Nanobody designs against a gp53-like domain-containing protein

The target is a gp53-like domain-containing protein from Parasutterella excrementihominis: MWLFITRDNSTGFTVQWGELGYPNNASTDVHFPRSFSNTSYQVDVSFRKGSYANNTGCVLVWERFSNSVVRISGGAQSSFTGCSYIAVGFS

The starting nanobody, numbered sequentially along its chain, is: EVQLVESGGGLVQPGGSLRLSCVGSGRTLSTFSLGWYRQAPGQEPEFLARIEEDGTIHYADSVKGRFTISRDLAKSTVYLQMDYLKPEDTAVYYCNAVDVDYNINAWGQGTQVTVSS

Backbone model:
């Protein structure tokens, strides 16, 4: 199970979350299972560590690409195996 | 409830084509967001394609131009046409169906695709 979603049907409040591989010196687009109504949704992203910790290149950023896609980008870092995201908004 | 069953996987040579099918049962798929994902051994899962309930289609950059998602709602089936297959496309392929109005997030069992000469 790699992606999750819940929605309050009375209000439209929607939470979508999941995991992906760490975008090592690269970008990855996360495609939500359900489009938000607009681009006003908020996203938080977090590292998921590998075998050893390393402080260098610890950058993880995100950018709204559309109402259904967020782009997640990472710096060069070999100590992370993945990252996770949570997106909240209305749909 | 919906149950999903993938089929159409197999062994194919580089440059070849396969069409995967995912048949849903228990409910019509007309209200579902339908997606395809894959996972190779030792790797994180990868998004490939999604067709939303209103027909809007999204692809991962890695497969744009080579893969095509489609659906036949009368047959309760979502398809993934895969062309110009490469060894890097070797993985287990999974379909996903989401309908938040009924709190459904279903996955199939997966079908193996192997691209090898």
């Amino acid at each position: 199970m790699w992606l999750f979603i819940t929605r309050d049907n009375s209000t439209g409040f929607t939470v979508q979350w999941g995991e992906l591989g760490y975008p090592n010196n690269a970008s990855t687009d996360v495609h939500f299972p359900r489009s938000f109504s607009n681009t006003s949704y908020q996203v938080d992203v977090s590292f998921r560590k590998g075998s050893y910790a390393n402080n260098t290149g610890c950058v993880l950023v995100w950018e709204r690409f559309s109402n259904s896609v967020v782009r997640i980008s990472g710096g060069a870092q070999s100590s992370f195996t993945g990252c996770s995201y949570i997106a909240v908004g209305f749909s | 409830e919906v149950q999903l069953v993938e089929s159409g996987g197999g062994l194919v040579q580089p440059g070849g084509s396969l069409r995967l099918s995912c048949v849903g049962s228990g409910r019509t798929l007309s209200t579902f967001s339908l997606g395809w994902y894959r996972q190779a051994p030792g790797q994180e899962p990868e998004f490939l394609a999604r067709i939303e309930e209103d027909g809007t289609i999204h692809y991962a950059d890695s497969v744009k131009g080579r893969f095509t998602i489609s659906r036949d709602l009368a047959k309760s089936t979502v398809y993934l046409q895969m062309d110009y297959l490469k060894p890097e496309d070797t993985a287990v392929y999974y379909c996903n169906a989401v309908d938040v109005d009924y709190n459904i997030n279903a996955w199939g069992q997966g079908t193996q695709v192997t691209v090898s000469s």

Every structure and change in binding described here is computed, and none is measured.

Is complex formation with the target favoured or disfavoured by N105L?

Prediction: Strongly disfavoured. The binder's Asn105, in CDR3, hydrogen-bonds to the backbone of the target's Leu3. Leucine is similar in size but has no polar group to make that bond, which may be why the design finds no reliable pose. The starting nanobody remains the running best.

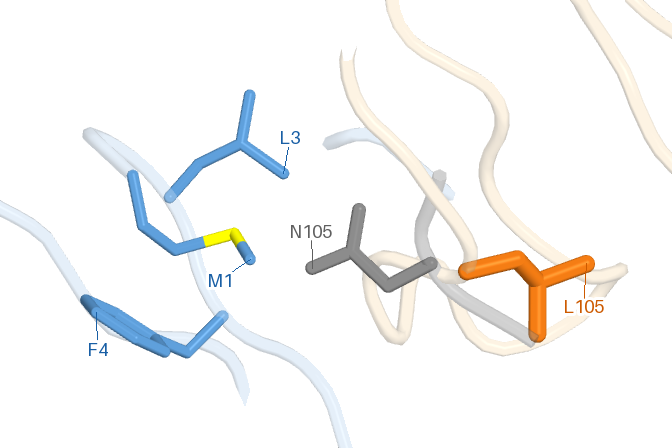
N105L overlaid on the earlier pose, with the old side chain gray, the new one orange, and target Met1, Leu3 and Phe4 blue. These views use one predicted model apiece and draw its polar contacts as dashes; only those that persist from model to model count as bonds in the text.

Could you tell me whether R50A+Y59E improves the binder's affinity?

Prediction: No, affinity drops sharply. In the binder's CDR2, Arg50 rests against the target's Pro33, while Tyr59 only grazes the target's His31. Alanine gives up most of arginine's packing surface, and glutamate replaces a ring with a charge. No clear binding position emerges, and either change could be responsible.

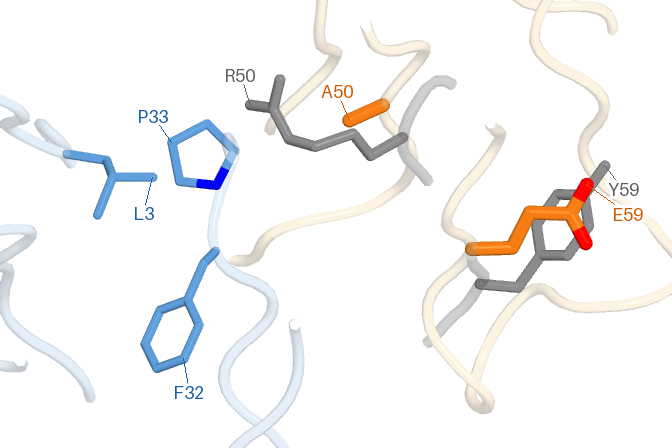
R50A+Y59E with target Leu3, Phe32 and Pro33.

Is binding preserved, improved, or reduced following E53A?

Prediction: Preserved. The binder's Glu53, in CDR2, forms a salt bridge with the target's Arg34, whereas alanine makes no lasting contact. The bridge seems to add little, perhaps because water competes for both charges. With no gain, the change is not kept.

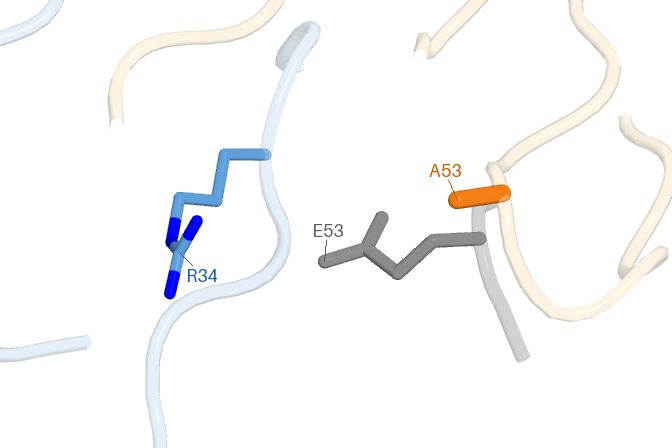
E53A with target Arg34.

Would the binder bind better or worse after R50Y+N105Y?

Prediction: Much worse. Bulky rings replace both the arginine beside the target's Pro33 and the asparagine bonded to the backbone of the target's Leu3. They may be hard to accommodate, but the complex is too uncertain to show which one matters.

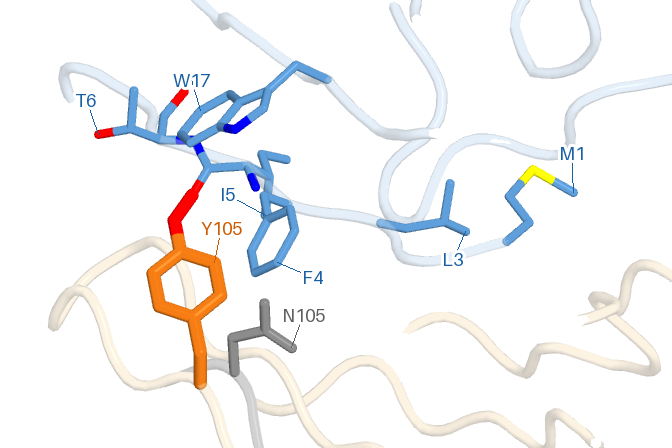
N105Y with target Met1, Leu3, Phe4, Ile5, Thr6 and Trp17.

Is H58P+N105S an upgrade?

Prediction: No, a large downgrade, with no dependable pose. The binder's His58, in CDR2, only brushes the target's His31 and Ser68, but proline could distort the binder's own backbone. Serine at 105 is polar, yet may be too short to reach the target's Leu3. The two effects cannot be separated.

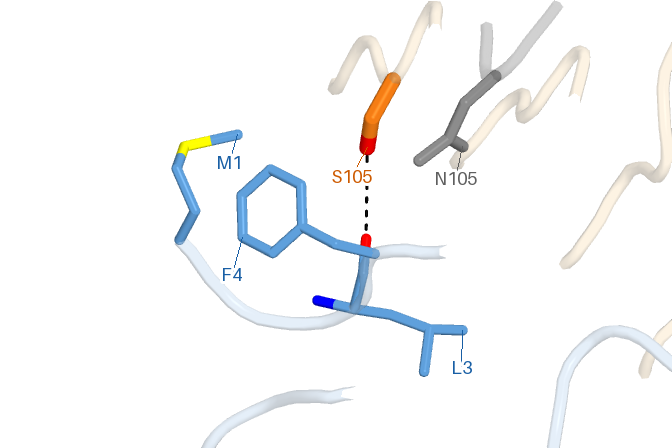
N105S with target Met1, Leu3 and Phe4.

How would you characterise the impact of E53Q on the bound state?

Prediction: The bound state is essentially unaltered. Glutamine keeps glutamate's shape without its charge, and the salt bridge to the target's Arg34 gives way to no persistent contact. As with alanine, the bridge appears dispensable. The starting nanobody is still the running best.

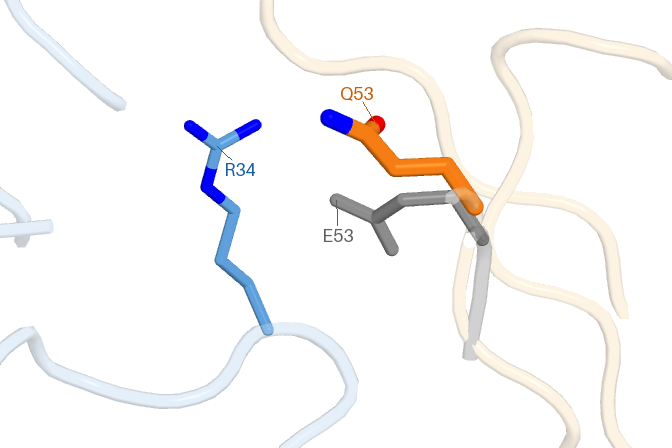
E53Q with target Arg34.

Is complex formation favoured or disfavoured by R50I?

Prediction: Heavily disfavoured. This change tests the binder's Arg50 alone, and the design loses its defined pose. Although arginine's contact with the target's Pro33 is a packing one, a hydrophobic substitute is not enough. Branched isoleucine may lack the reach or flexibility, though the contacts do not settle the reason.

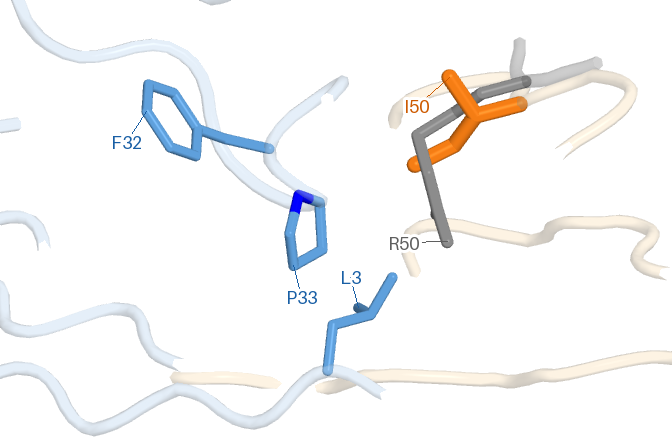
R50I with target Leu3, Phe32 and Pro33.

I'd be obliged to know whether E53G+N105L improves affinity.

Prediction: No, affinity falls steeply. Glycine removes the side chain that pairs with the target's Arg34, leucine removes the amide that bonds to the target's Leu3, and no convincing complex results. N105L does comparable damage alone, so it probably suffices to explain this.

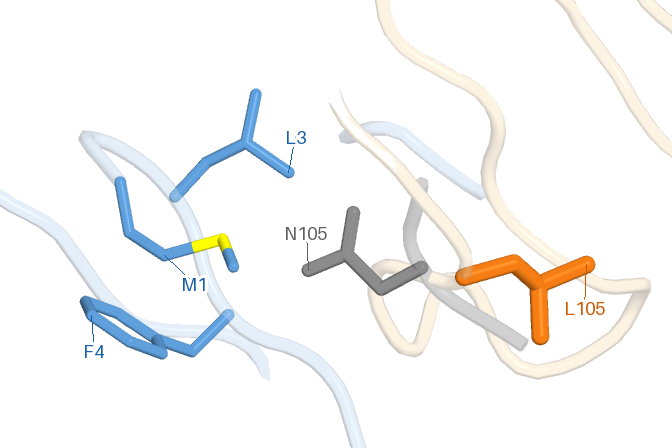
N105L overlaid on the earlier pose, with target Met1, Leu3 and Phe4.

Is binding preserved, improved, or reduced following N105H?

Prediction: Greatly reduced, and the binder's placement becomes uncertain. Histidine can form hydrogen bonds, but its ring is larger than asparagine's amide and presents its polar atoms differently. The backbone of the target's Leu3 seems to need a partner of particular geometry.

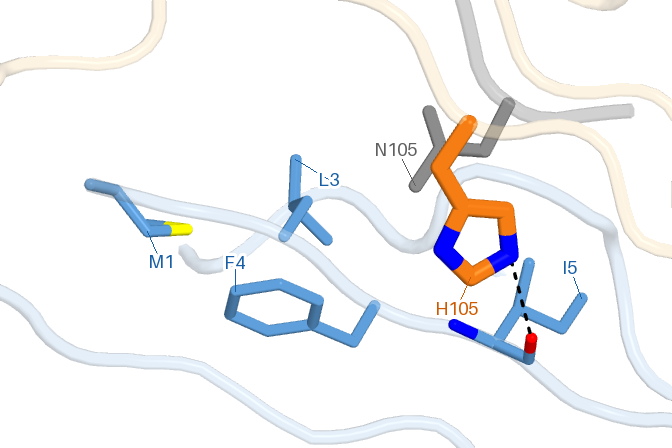
N105H with target Met1, Leu3, Phe4 and Ile5.

Would the binder bind better or worse after E52S?

Prediction: Better. The binder's Glu52, in CDR2, hydrogen-bonds to the target's Ser35, while serine holds no regular contact. Elsewhere, the binder's Ser33 gains packing against the target's Pro33, and its Val100 against the target's Thr6. The binder's Tyr37 loses touch with the target's Leu3, and its Asp61 no longer lies near the target's like-charged Asp29. Shedding a charged side chain may let the interface settle more comfortably. E52S is carried forward as the running best.

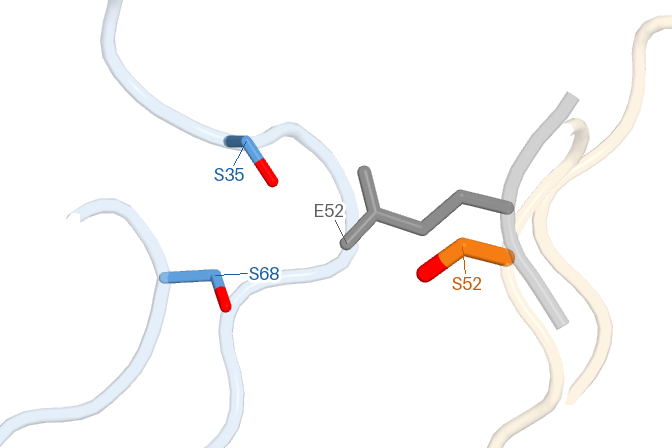
E52S with target Ser35 and Ser68.

Is V98F+D101Q an upgrade?

Prediction: No, a severe downgrade. In the running best's CDR3, Val98 sits against the target's Pro33, and Asp101 forms salt bridges with the target's Arg7 and Arg34, plus a backbone hydrogen bond to its Asn9. Phenylalanine may crowd the proline, and neutral glutamine cannot form salt bridges. Either could account for the lack of a credible pose.

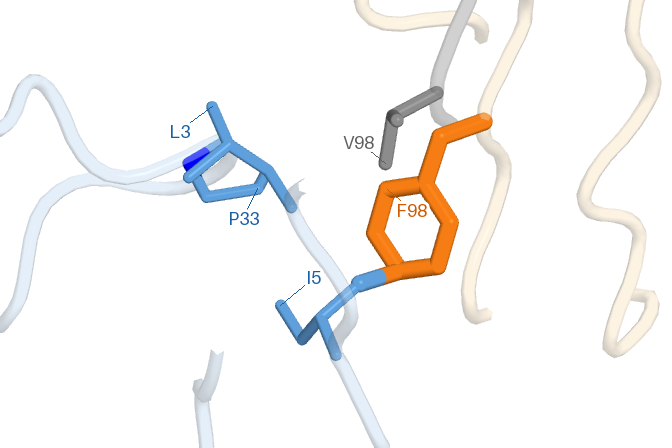
V98F with target Leu3, Ile5 and Pro33.

What is the impact of R50D+Y59F on the bound state?

Prediction: The bound state is greatly destabilised, with no settled arrangement. Aspartate shortens the side chain beside the target's Pro33 and reverses its charge. Phenylalanine merely removes a hydroxyl from a residue that skims the target's His31. Given R50I, losing Arg50 is the likelier cause.

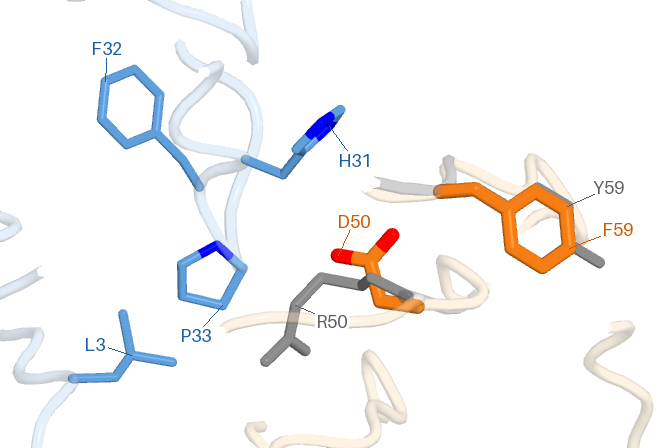
R50D+Y59F overlaid on the earlier pose, with target Leu3, His31, Phe32 and Pro33.

Is complex formation favoured or disfavoured by T56S+D101E?

Prediction: Neither; formation is about the same. Glutamate at 101 retains both salt bridges, to the target's Arg7 and Arg34, and the backbone bond to its Asn9, suggesting that charge matters more here than exact length. Position 56 in CDR2 has no stable contact before or after, and the binder's Val100 slips off the target's Thr6. The pair is not kept.

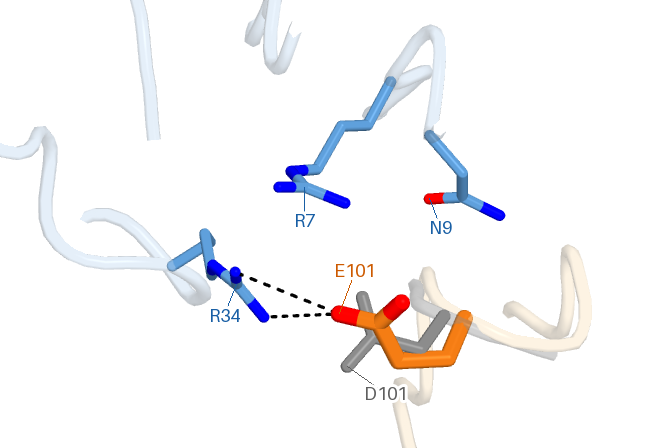
D101E with target Arg7, Asn9 and Arg34.

Could you tell me whether S33R+D101K improves affinity?

Prediction: No, affinity drops a long way, and no reliable pose is found. The binder's Ser33, in CDR1, lies against the target's Pro33 and hydrogen-bonds to its backbone. Arginine is far bulkier, while lysine at 101 puts a positive charge where an acid paired with two target arginines. Crowding and repulsion are both plausible.

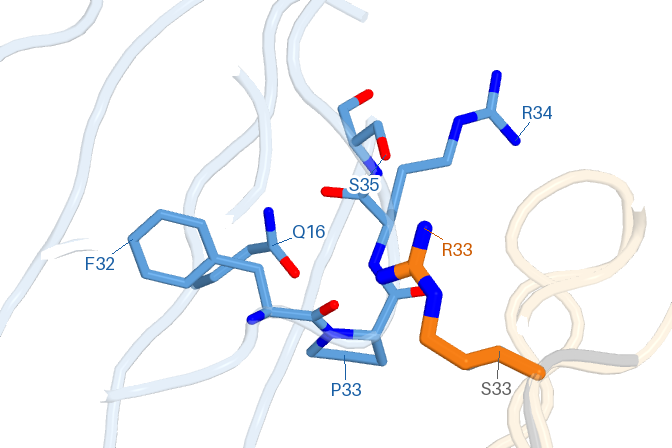
S33R+D101K overlaid on the earlier pose, with target Gln16, Phe32, Pro33, Arg34 and Ser35.

Is binding preserved, improved, or reduced following S33Y?

Prediction: Sharply reduced. Tyrosine keeps a hydroxyl but carries it at the far end of a large ring. It probably cannot reproduce serine's close bond to the backbone of the target's Pro33, and the complex is left poorly defined.

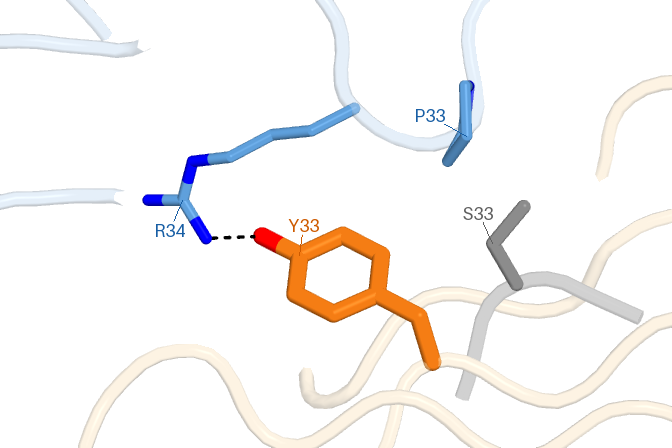
S33Y with target Pro33 and Arg34.

Would the binder bind better or worse after S52L+E53D?

Prediction: Better. Leucine at 52 reaches the target's Pro33, where serine had no steady partner, and its nonpolar side chain suits the proline ring. Glu53 has no lasting contact in the running best, and aspartate only just meets the target's Arg34. The new packing is the likelier source of the gain, though neither change is tested alone. Both join the running best.

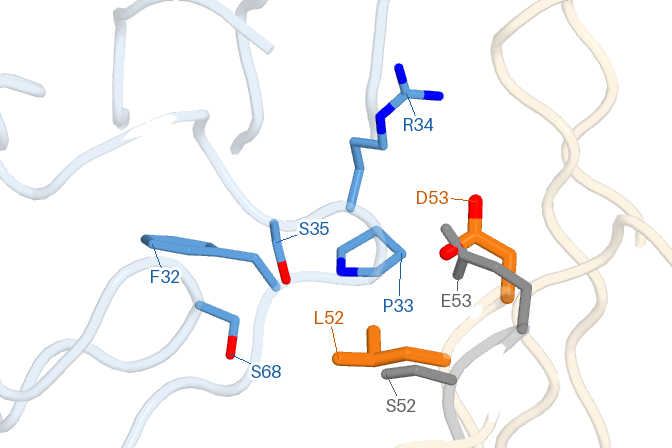
S52L+E53D with target Phe32, Pro33, Arg34, Ser35 and Ser68.

Is L52R+N105D an upgrade?

Prediction: No, a major downgrade, without a trustworthy pose. Arginine brings a long, charged side chain to where leucine meets the target's Pro33. Aspartate at 105 keeps asparagine's shape but cannot donate a hydrogen bond, which may be what the backbone of the target's Leu3 needs. Either or both could be at fault.

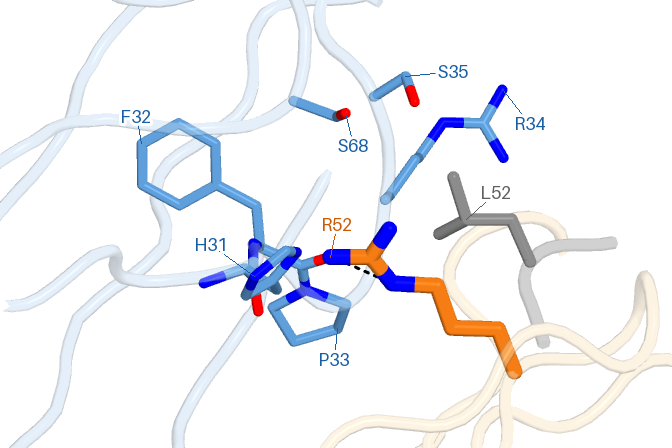
L52R with target His31, Phe32, Pro33, Arg34, Ser35 and Ser68.

How would you characterise the impact of S33N on the bound state?

Prediction: The bound state is strongly destabilised. Asparagine is polar and only modestly larger than serine, yet the binder no longer takes a definite position. Together with S33Y, this suggests there is very little room where the binder's Ser33 bonds to the target's Pro33.

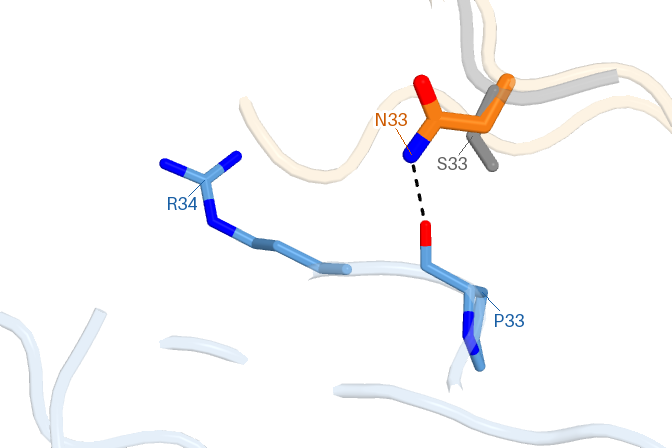
S33N with target Pro33 and Arg34.

Is complex formation favoured or disfavoured by L52H+T56S?

Prediction: Disfavoured. Histidine trades leucine's packing against the target's Pro33 for a hydrogen bond to that residue's backbone. The binder's Ser33 also stops packing there, and its Glu44 loses contact with the target's Gly82. Position 56 still has no steady partner and T56S was part of a neutral pair earlier, so histidine is the likelier cause. The new bond apparently does not repay the lost packing.

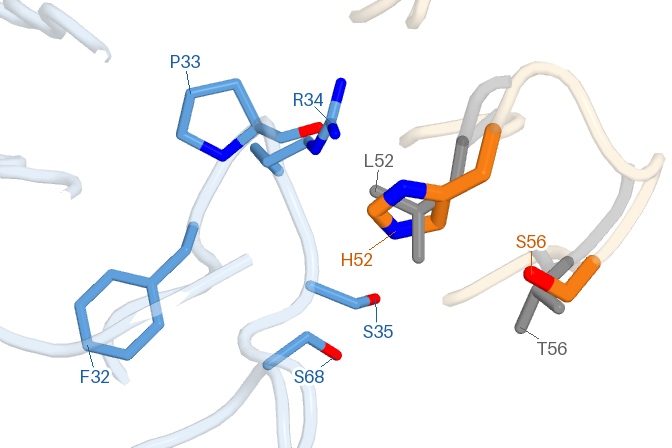
L52H+T56S with target Phe32, Pro33, Arg34, Ser35 and Ser68.

The best design overall carries E52L+E53D, reached by way of Ser52. It is predicted to bind far better than the starting nanobody, with moderate confidence in the modelled interface.

Its sequence is: EVQLVESGGGLVQPGGSLRLSCVGSGRTLSTFSLGWYRQAPGQEPEFLARILDDGTIHYADSVKGRFTISRDLAKSTVYLQMDYLKPEDTAVYYCNAVDVDYNINAWGQGTQVTVSS

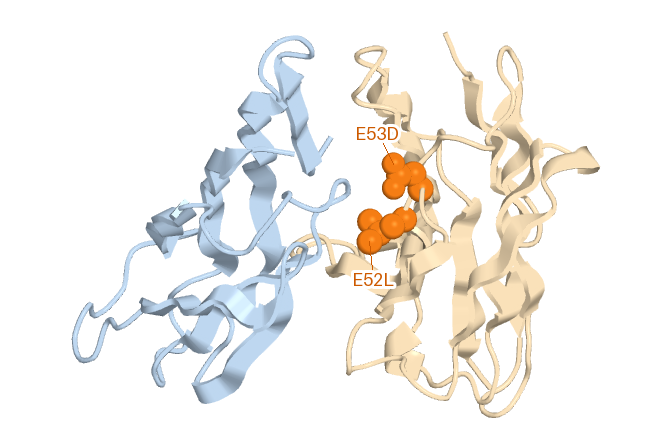
The whole final complex, with the target pale blue, the binder pale orange and the side chains that differ from the start as orange spheres.

What does this target want from a binder?

The predictions favour close packing around the target's Pro33, supplied by the binder's Ser33, Arg50, Leu52 and Val98. Position 33 appears to need a small hydrogen-bonding side chain, and position 50 its arginine. At 52, serine does better than glutamate, and the best design has nonpolar leucine. In CDR3, the predictions favour Asn105 against the backbone of the target's Leu3, and an acid at 101, aspartate or glutamate, for the target's Arg7 and Arg34. Position 53 is tolerant.

Other modelled contacts go untested. The binder's framework residues Tyr37, Gln39, Pro45, Tyr94 and Trp107 surround the target's Trp2, its Val100 lies along the target's Ile5 to Arg7, and its Glu44 pairs with the target's Arg48.

The predictions argue against enlarging Ser33 or replacing Arg50 or Asn105. Less firmly, since these changes come only in pairs, they discourage removing the negative charge at 101, adding bulk at 98, or putting histidine or arginine at 52.